The target is leucine-responsive regulatory protein.

Target sequence: MNYKLDQIDRKILEILQNNAKITNAQLSKEVGLSPAPTLERVKKLEQTGIIQSYHAKLDPAKIGLGVSTFVHVGLKGHNKENIEIFLNAIREIDEIIECHHVTGTGDFVLRVIAKDITSYQRLMLEKVSEISVVDNLQSMVILSTFKEKKSMPLPL

Starting minibinder sequence: GEVEVDDDVTVSVRLVEEGGRLYVVISLRIPGRPPQELIIPVDDEEEAEEIAEEYIEAFLEVVEELRR

Folding the sequences together gives this model.
Amino acid sequence: MNYKLDQIDRKILEILQNNAKITNAQLSKEVGLSPAPTLERVKKLEQTGIIQSYHAKLDPAKIGLGVSTFVHVGLKGHNKENIEIFLNAIREIDEIIECHHVTGTGDFVLRVIAKDITSYQRLMLEKVSEISVVDNLQSMVILSTFKEKKSMPLPL
Amino acid sequence: GEVEVDDDVTVSVRLVEEGGRLYVVISLRIPGRPPQELIIPVDDEEEAEEIAEEYIEAFLEVVEELRR
């Protein structure tokens, strides 16, 4: 283990996960430190990789992305070469925002987002189904998302 | 209901009830491509028909563009 989290570090992580735009001055007040040691702790959390990155969360509907799906992908074979071909192809497709290798059959699950149904079908036909190692595709259209939590519960 | 389109392209639509919930399953097949299925939960048969028509129209439009 490269770094042990104390209670102040855990509070910093809790606060930053919910408001990454907080000023260092306000963060230091909330964790009970002066600004300099607070900043040092945040920098260490970043340098050790505990904080990987900061992002804005967008509302897809408000930016014109009206279709979201989970896609189960079956490959023709689960050897290293076929998996590399598949992953390299997926990496270049911006509309695929998640790709997971799942247990059970060695299949993949994608999260795909597109403007509309026509754009989705074009993506699937022109880019995804053209991947030579893909054997079958099953799309599950997401009608509503009721929970999408970005903050992680900190253990202990 | 199944709908066959021109030559080698096949589109079929099925209504499936599982666990008290209704689904429309749209199967899309083009020669030389992996088979695709879309599974969409629906409230009733009218919604299923509307959704299937919309997805099939989009699919056929793209297929026509690819044939040019």

Every structure here, and every gain, loss or tie in binding, is computed rather than measured.

## Step 1: L28→H

L28, on the binder's third strand, only grazes the target's Q121. Is the L28→H variant predicted to hold onto the target as well as the starting design?

No, it is predicted to hold on far less well, and the change is dropped. No reliable bound arrangement emerges, so there are no new contacts to inspect. Since the leucine hardly meets the target, it may instead support the binder's own core, where a polar ring would fit poorly.

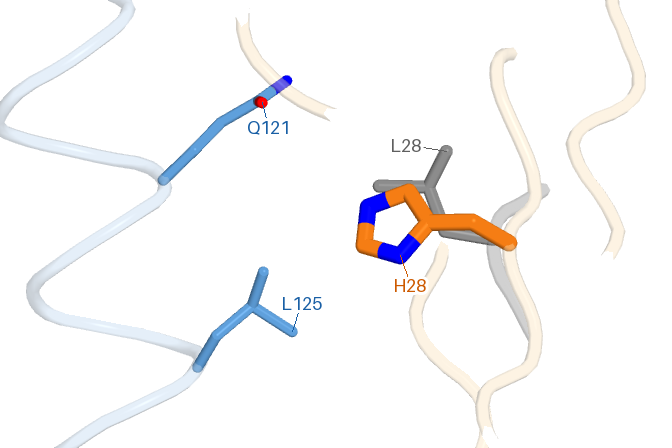
L28→H near the target's Q121 and L125, with the old side chain in gray, the new one in orange and target residues in blue. Dashes in these pictures mark polar contacts in a single prediction; the text goes by what most predictions agree on, which may be fewer bonds.

## Step 2: Y55→W

Y55, on the binder's helix, rests against the target's I117 and V141. Does Y55→W do anything to binding at all?

Yes, it strengthens predicted binding and is carried forward. W55 keeps both contacts, reaches the target's Y120 and makes a backbone hydrogen bond to Q121. The larger ring probably fills more of the hydrophobic space between the target's helix and strand.

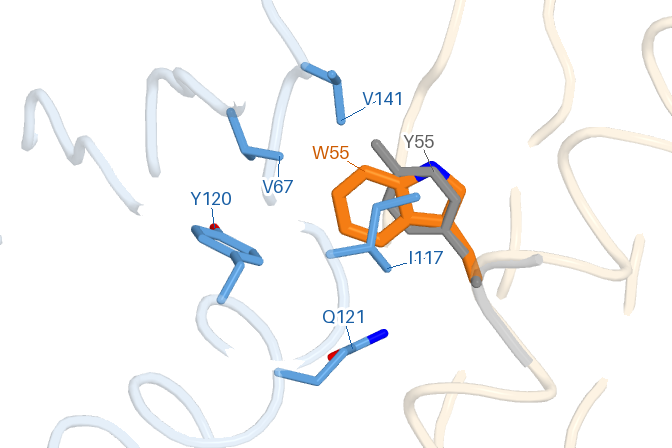
Y55→W among the target's V67, I117, Y120, Q121 and V141.

## Step 3: E54→D/W55→Q/E61→Y/L66→K

Along the binder's helix, E54 leans on the target's I117, while W55 meets I117, Y120, Q121 and V141. Binder E61 brushes target T118, and binder L66 lies against target L125 and E126. Does E54→D/W55→Q/E61→Y/L66→K help or harm binding?

It harms predicted binding, and the set is discarded. Y61 settles against target T118 and K66 forms a salt bridge with target E130, but D54 scarcely reaches I117. Q55 still touches I117 and hydrogen-bonds to Q121, yet loses Y120 and V141. Binder I30 and F59 also let go of target L125. Lost hydrophobic contact is a plausible cause, though no single change can be blamed.

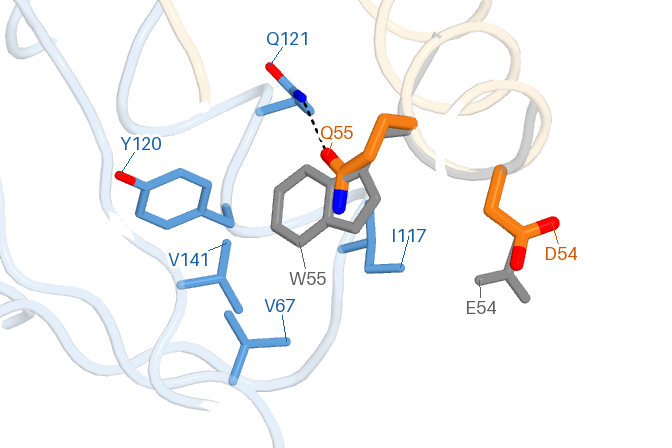
W55→Q and E54→D with the target's V67, I117, Y120, Q121 and V141.

## Step 4: Q36→H

Q36, on the binder's fourth strand, sits against the target's L137. True or false: the Q36→H variant is predicted to bind less tightly than the best design so far?

False; it is predicted to bind more tightly, so H36 joins W55. The histidine keeps L137, adds contact with the target's M124 and S139, and hydrogen-bonds to S139. A flat ring with polar nitrogens seems well suited to a spot where greasy side chains border a serine.

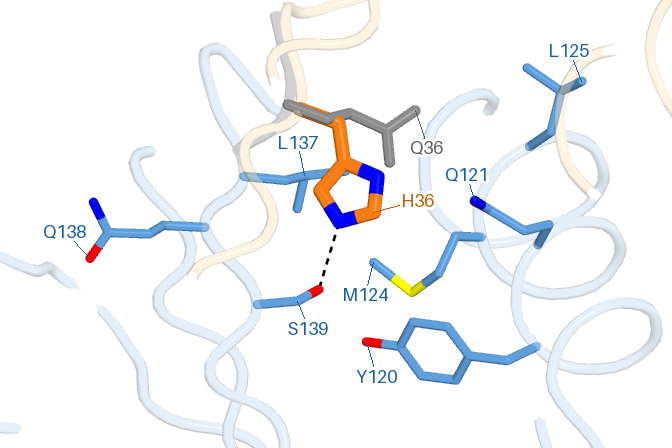
Q36→H with target residues including M124, L137, Q138 and S139.

## Step 5: V62→R

V62, on the binder's helix, nestles among the target's Q121, R122 and L125. Does V62→R strengthen the binder's hold?

No, computed binding gets weaker, and valine stays. R62 still meets Q121 and R122, but it loses L125 and puts a positive charge beside the positive R122. Binder E65 also ends up near the like-charged target E126. Repulsion and poorer hydrophobic fit probably both contribute.

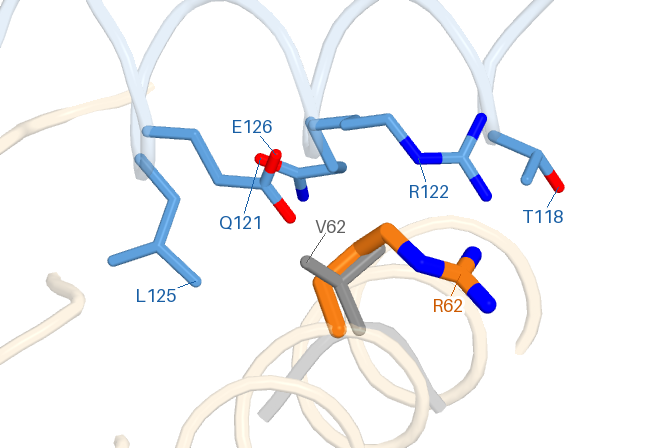
V62→R beside the target's T118, Q121, R122, L125 and E126.

## Step 6: R33→M

R33, in a binder loop, hydrogen-bonds to the target's S129 and the backbone of L125, and forms a salt bridge with E130. Does the R33→M variant still hold on as well as before?

Yes, about as well in the prediction, though the change is not adopted. M33 gives up those polar links and lies against L125, which binder I30 no longer touches. The arginine's bonds may be worth little overall, as often happens where water competes for the same partners.

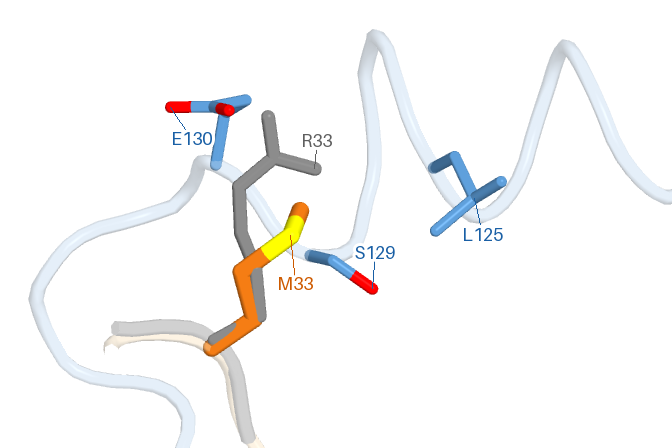
R33→M with the target's L125, S129 and E130.

## Step 7: L28→K/P34→Y/E54→L/A58→R

The binder's strand residue L28 skims target Q121, and its loop residue P34 rests on target S129, V134 and D135. On its helix, E54 and A58 meet target I117, with A58 also against T118. Does L28→K/P34→Y/E54→L/A58→R affect binding at all?

Yes, it greatly weakens predicted binding, and none of it is kept. The binder cannot be placed on the target with confidence, so contacts offer no explanation. Replacing L28 is a suspect, given step 1, but the other changes could also do damage.

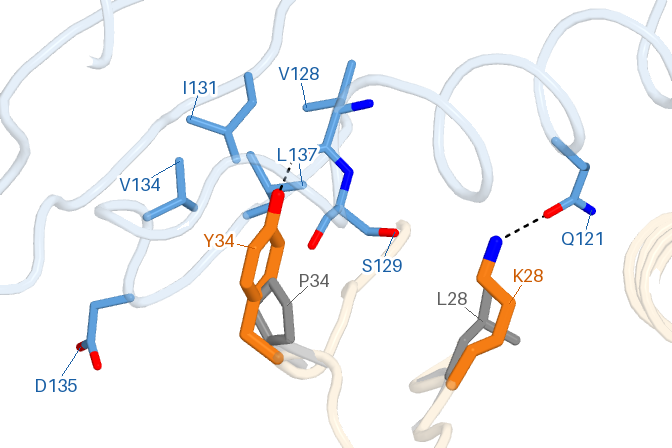
P34→Y and L28→K with target residues including Q121, S129, V134 and D135.

## Step 8: R33→Y/D43→R/W55→Y/L66→M

In the binder's loops, R33 bonds to the target's L125, S129 and E130, while D43 has no lasting partner. On its helix, W55 meets target I117, Y120, Q121 and V141, and L66 meets target L125 and E126. Plainly put, does R33→Y/D43→R/W55→Y/L66→M help or harm?

Neither, really: predicted binding is about level, and the best design so far stands. Y33 hydrogen-bonds to E130, R43 finds no steady partner, and M66 keeps the leucine's contacts. Y55 loses Y120, while binder L38 gains target S139. Since step 2 favors tryptophan at position 55, the other changes may offset its loss.

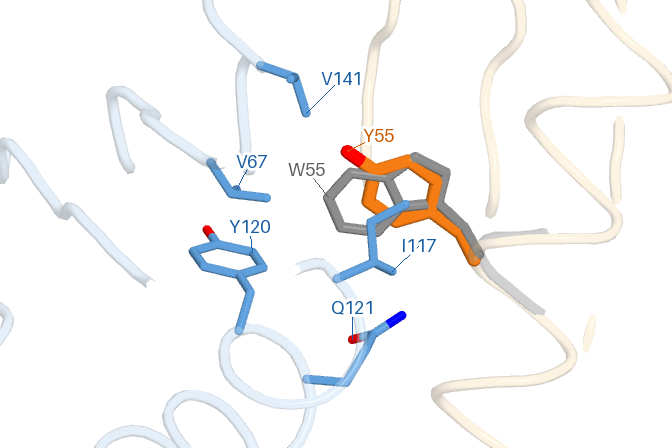
W55→Y among the target's V67, I117, Y120, Q121 and V141.

## Step 9: A58→Y

A58, on the binder's helix, is tucked against the target's I117 and T118. True or false: the A58→Y variant is expected to bind less tightly than the best design so far?

True, it is expected to bind far less tightly, and alanine stays. Y58 touches the same residues, so its partners alone do not explain the drop. The likeliest reading is that the two helices approach too closely here to accommodate a bulky ring.

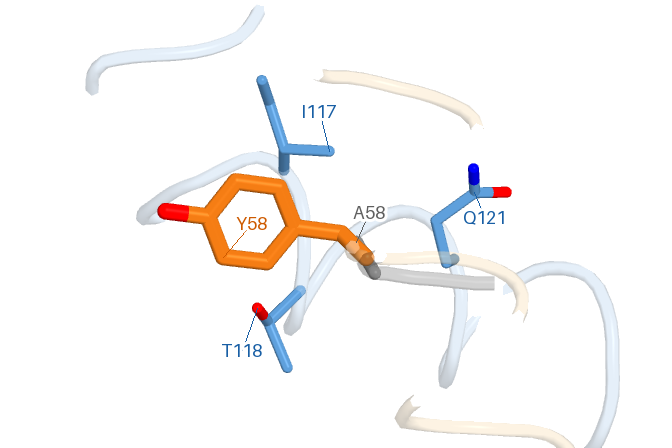
A58→Y beside the target's I117, T118 and Q121.

## Step 10: R33→I

The binder's loop still carries R33, with its polar links to the target's L125, S129 and E130. Does R33→I tighten the binder's grip?

No, modelled binding stays roughly where it was, and R33 remains. I33 makes only glancing contact with S129, while binder I30 loses target L125 and binder P34 loses target D135. Together with the methionine result, this suggests that the arginine's bonds are dispensable.

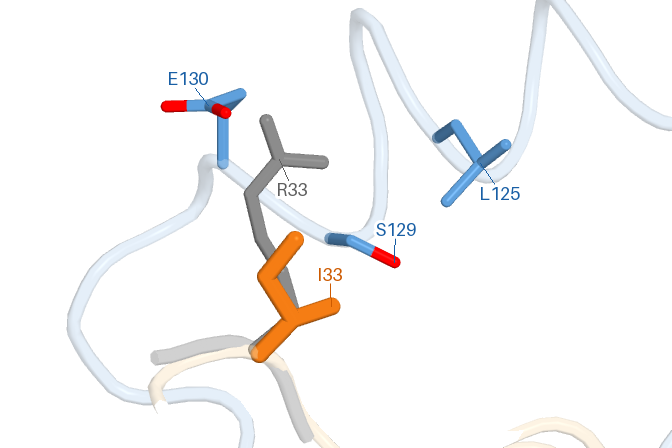
R33→I with the target's L125, S129 and E130.

## Step 11: F59→E

F59, on the binder's helix, presses against the target's Q121. Does the F59→E variant hold onto the target as well as before?

No, its predicted hold is much weaker, and the change is rejected. E59 gains a hydrogen bond to Q121, but binder W55 loses its own bond to that residue and binder A58 leaves target T118. Burying a charge in place of an aromatic ring probably costs far more than the new bond repays.

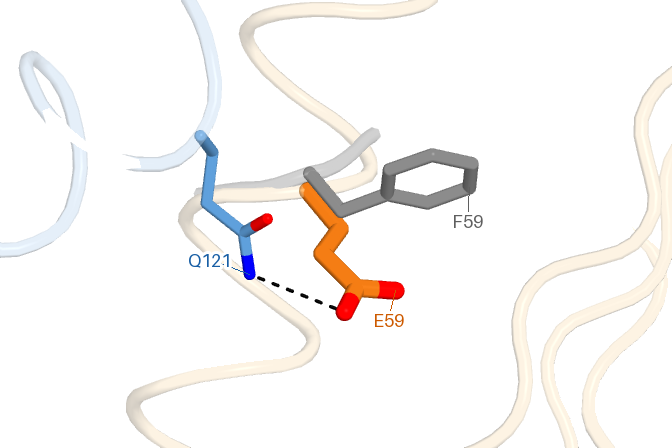
F59→E next to the target's Q121.

## Step 12: F59→W

The binder's F59 again starts out against the target's Q121. Does F59→W make any difference to binding?

Not really; the computed effect is neutral, and phenylalanine stays. W59 keeps the contact with Q121, although binder I30 slips off target L125. Set beside the glutamate result, this suggests that hydrophobic character matters more here than exact ring size.

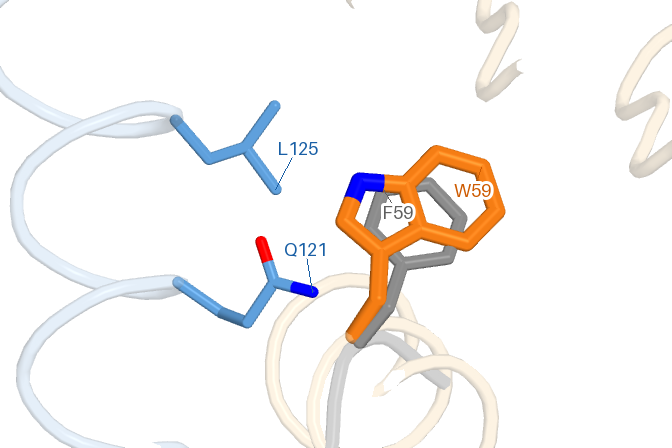
F59→W next to the target's Q121 and L125.

## Step 13: E61→N

E61, on the binder's helix, only just reaches the target's T118. Does E61→N help or harm binding?

Neither, according to the prediction, and it is not taken forward. N61 has no lasting contact with the target, and binder A58 loses touch with T118. Position 61 seems too peripheral for its charge to matter much.

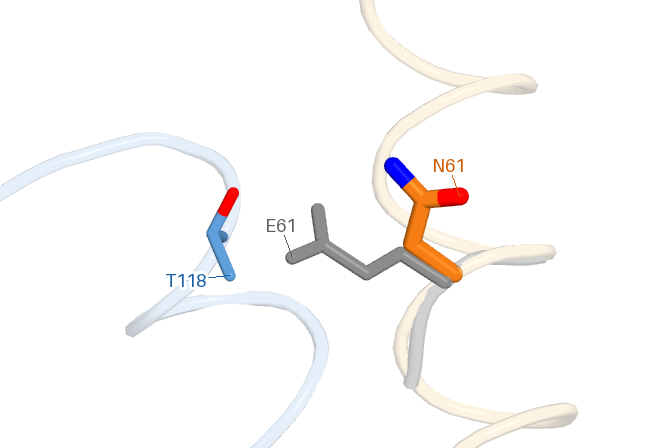
E61→N near the target's T118.

## Step 14: P31→K

P31 lies in a binder loop and has no regular partner on the target. True or false: the P31→K variant is predicted to bind less tightly than the best design so far?

False; predicted binding is roughly equal, and proline stays. K31 finds no steady partner either, and a new contact between binder L38 and target S139 brings no evident gain. The lysine probably points into solvent, where a charge is easily tolerated.

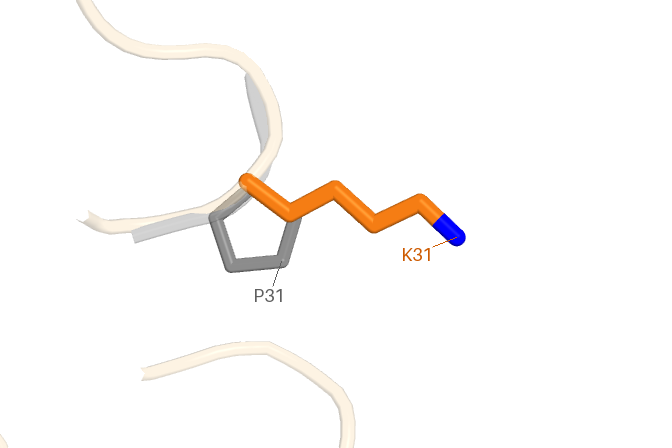
P31→K, with no target residue close enough to be drawn.

## Step 15: I30→W/L38→V/P41→A/E65→D

The binder's loop residue I30 rests on target L125. On its fourth strand, L38 grazes target Y120, Q121 and S139, and P41 meets target L143. Its helix residue E65 forms a salt bridge with target R122. Does I30→W/L38→V/P41→A/E65→D strengthen the binder's hold?

Yes, it strengthens predicted binding, and the whole set is carried forward. D65 keeps the salt bridge, but the others touch the target only lightly: W30 at L125, V38 at S139 and V141, and A41 at L143. Binder R33 loses its hydrogen bond to target S129. These contacts do not explain the gain, and no change can be credited alone.

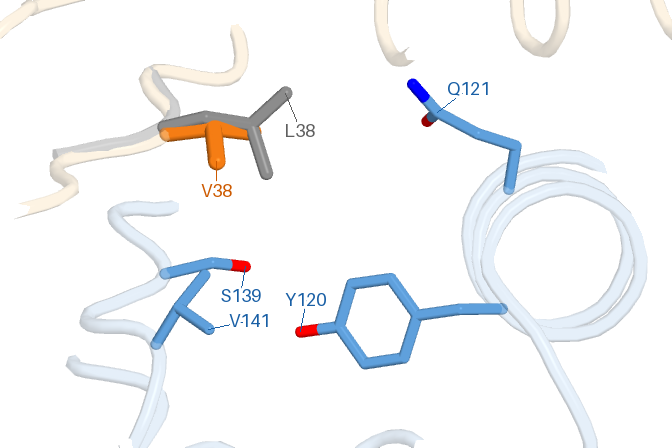
L38→V with the target's Y120, Q121, S139 and V141.

## Step 16: L66→M

L66, near the end of the binder's helix, now leans on the target's E126. Does the L66→M variant still hold on as well as before?

Yes, about as well in the prediction, so leucine stays. M66 keeps E126 and reaches target L125, and binder W30 also settles against L125. The added contact may be too slight to repay the cost of pinning down a more flexible side chain.

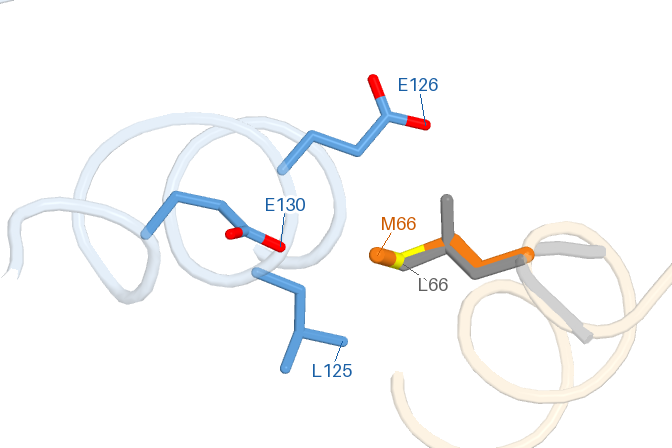
L66→M beside the target's L125, E126 and E130.

## What this target wants from a binder

The best design overall comes from step 15 and carries I30→W/Q36→H/L38→V/P41→A/Y55→W/E65→D. It is predicted to bind far better than the starting design, and its interface is modelled with confidence.

Final sequence: GEVEVDDDVTVSVRLVEEGGRLYVVISLRWPGRPPHEVIIAVDDEEEAEEIAEEWIEAFLEVVEDLRR

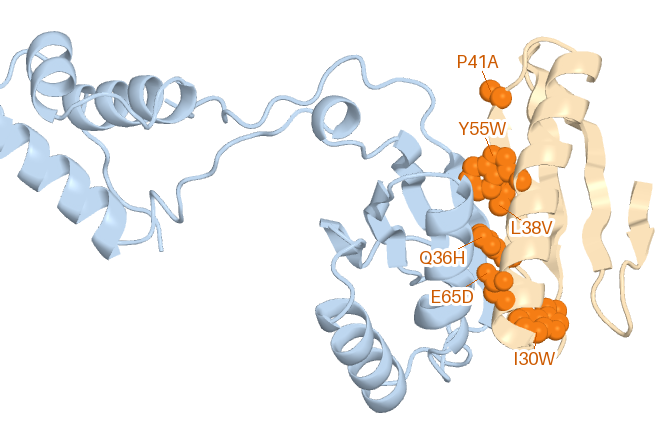
The whole final complex, with the target in pale blue, the binder in pale orange and side chains that differ from the start as orange spheres.

The predictions favor a binder that pairs a strand with the target's strand and lays a helix against the target's helix. The binder's P35, E37 and I39 make backbone hydrogen bonds along the target's L137, S139 and V141. Beside this pairing, histidine is preferred to glutamine at binder position 36, where it can both touch target M124 and hydrogen-bond to S139.

On the binder's helix, the predictions favor tryptophan at 55, against the target's I117, Y120 and V141. They also favor a small residue at 58, an aromatic ring at 59 and a compact hydrophobic side chain at 62. Either acidic residue at 65 can pair with the target's R122. Binder positions 31, 33, 61 and 66 tolerate the single changes tried, while W30, V38, A41 and D65 are supported only as a group.

The predictions argue against a polar replacement for the binder's L28, bulk at 58, a negative charge at 59, and a positive charge at 62 beside the target's R122.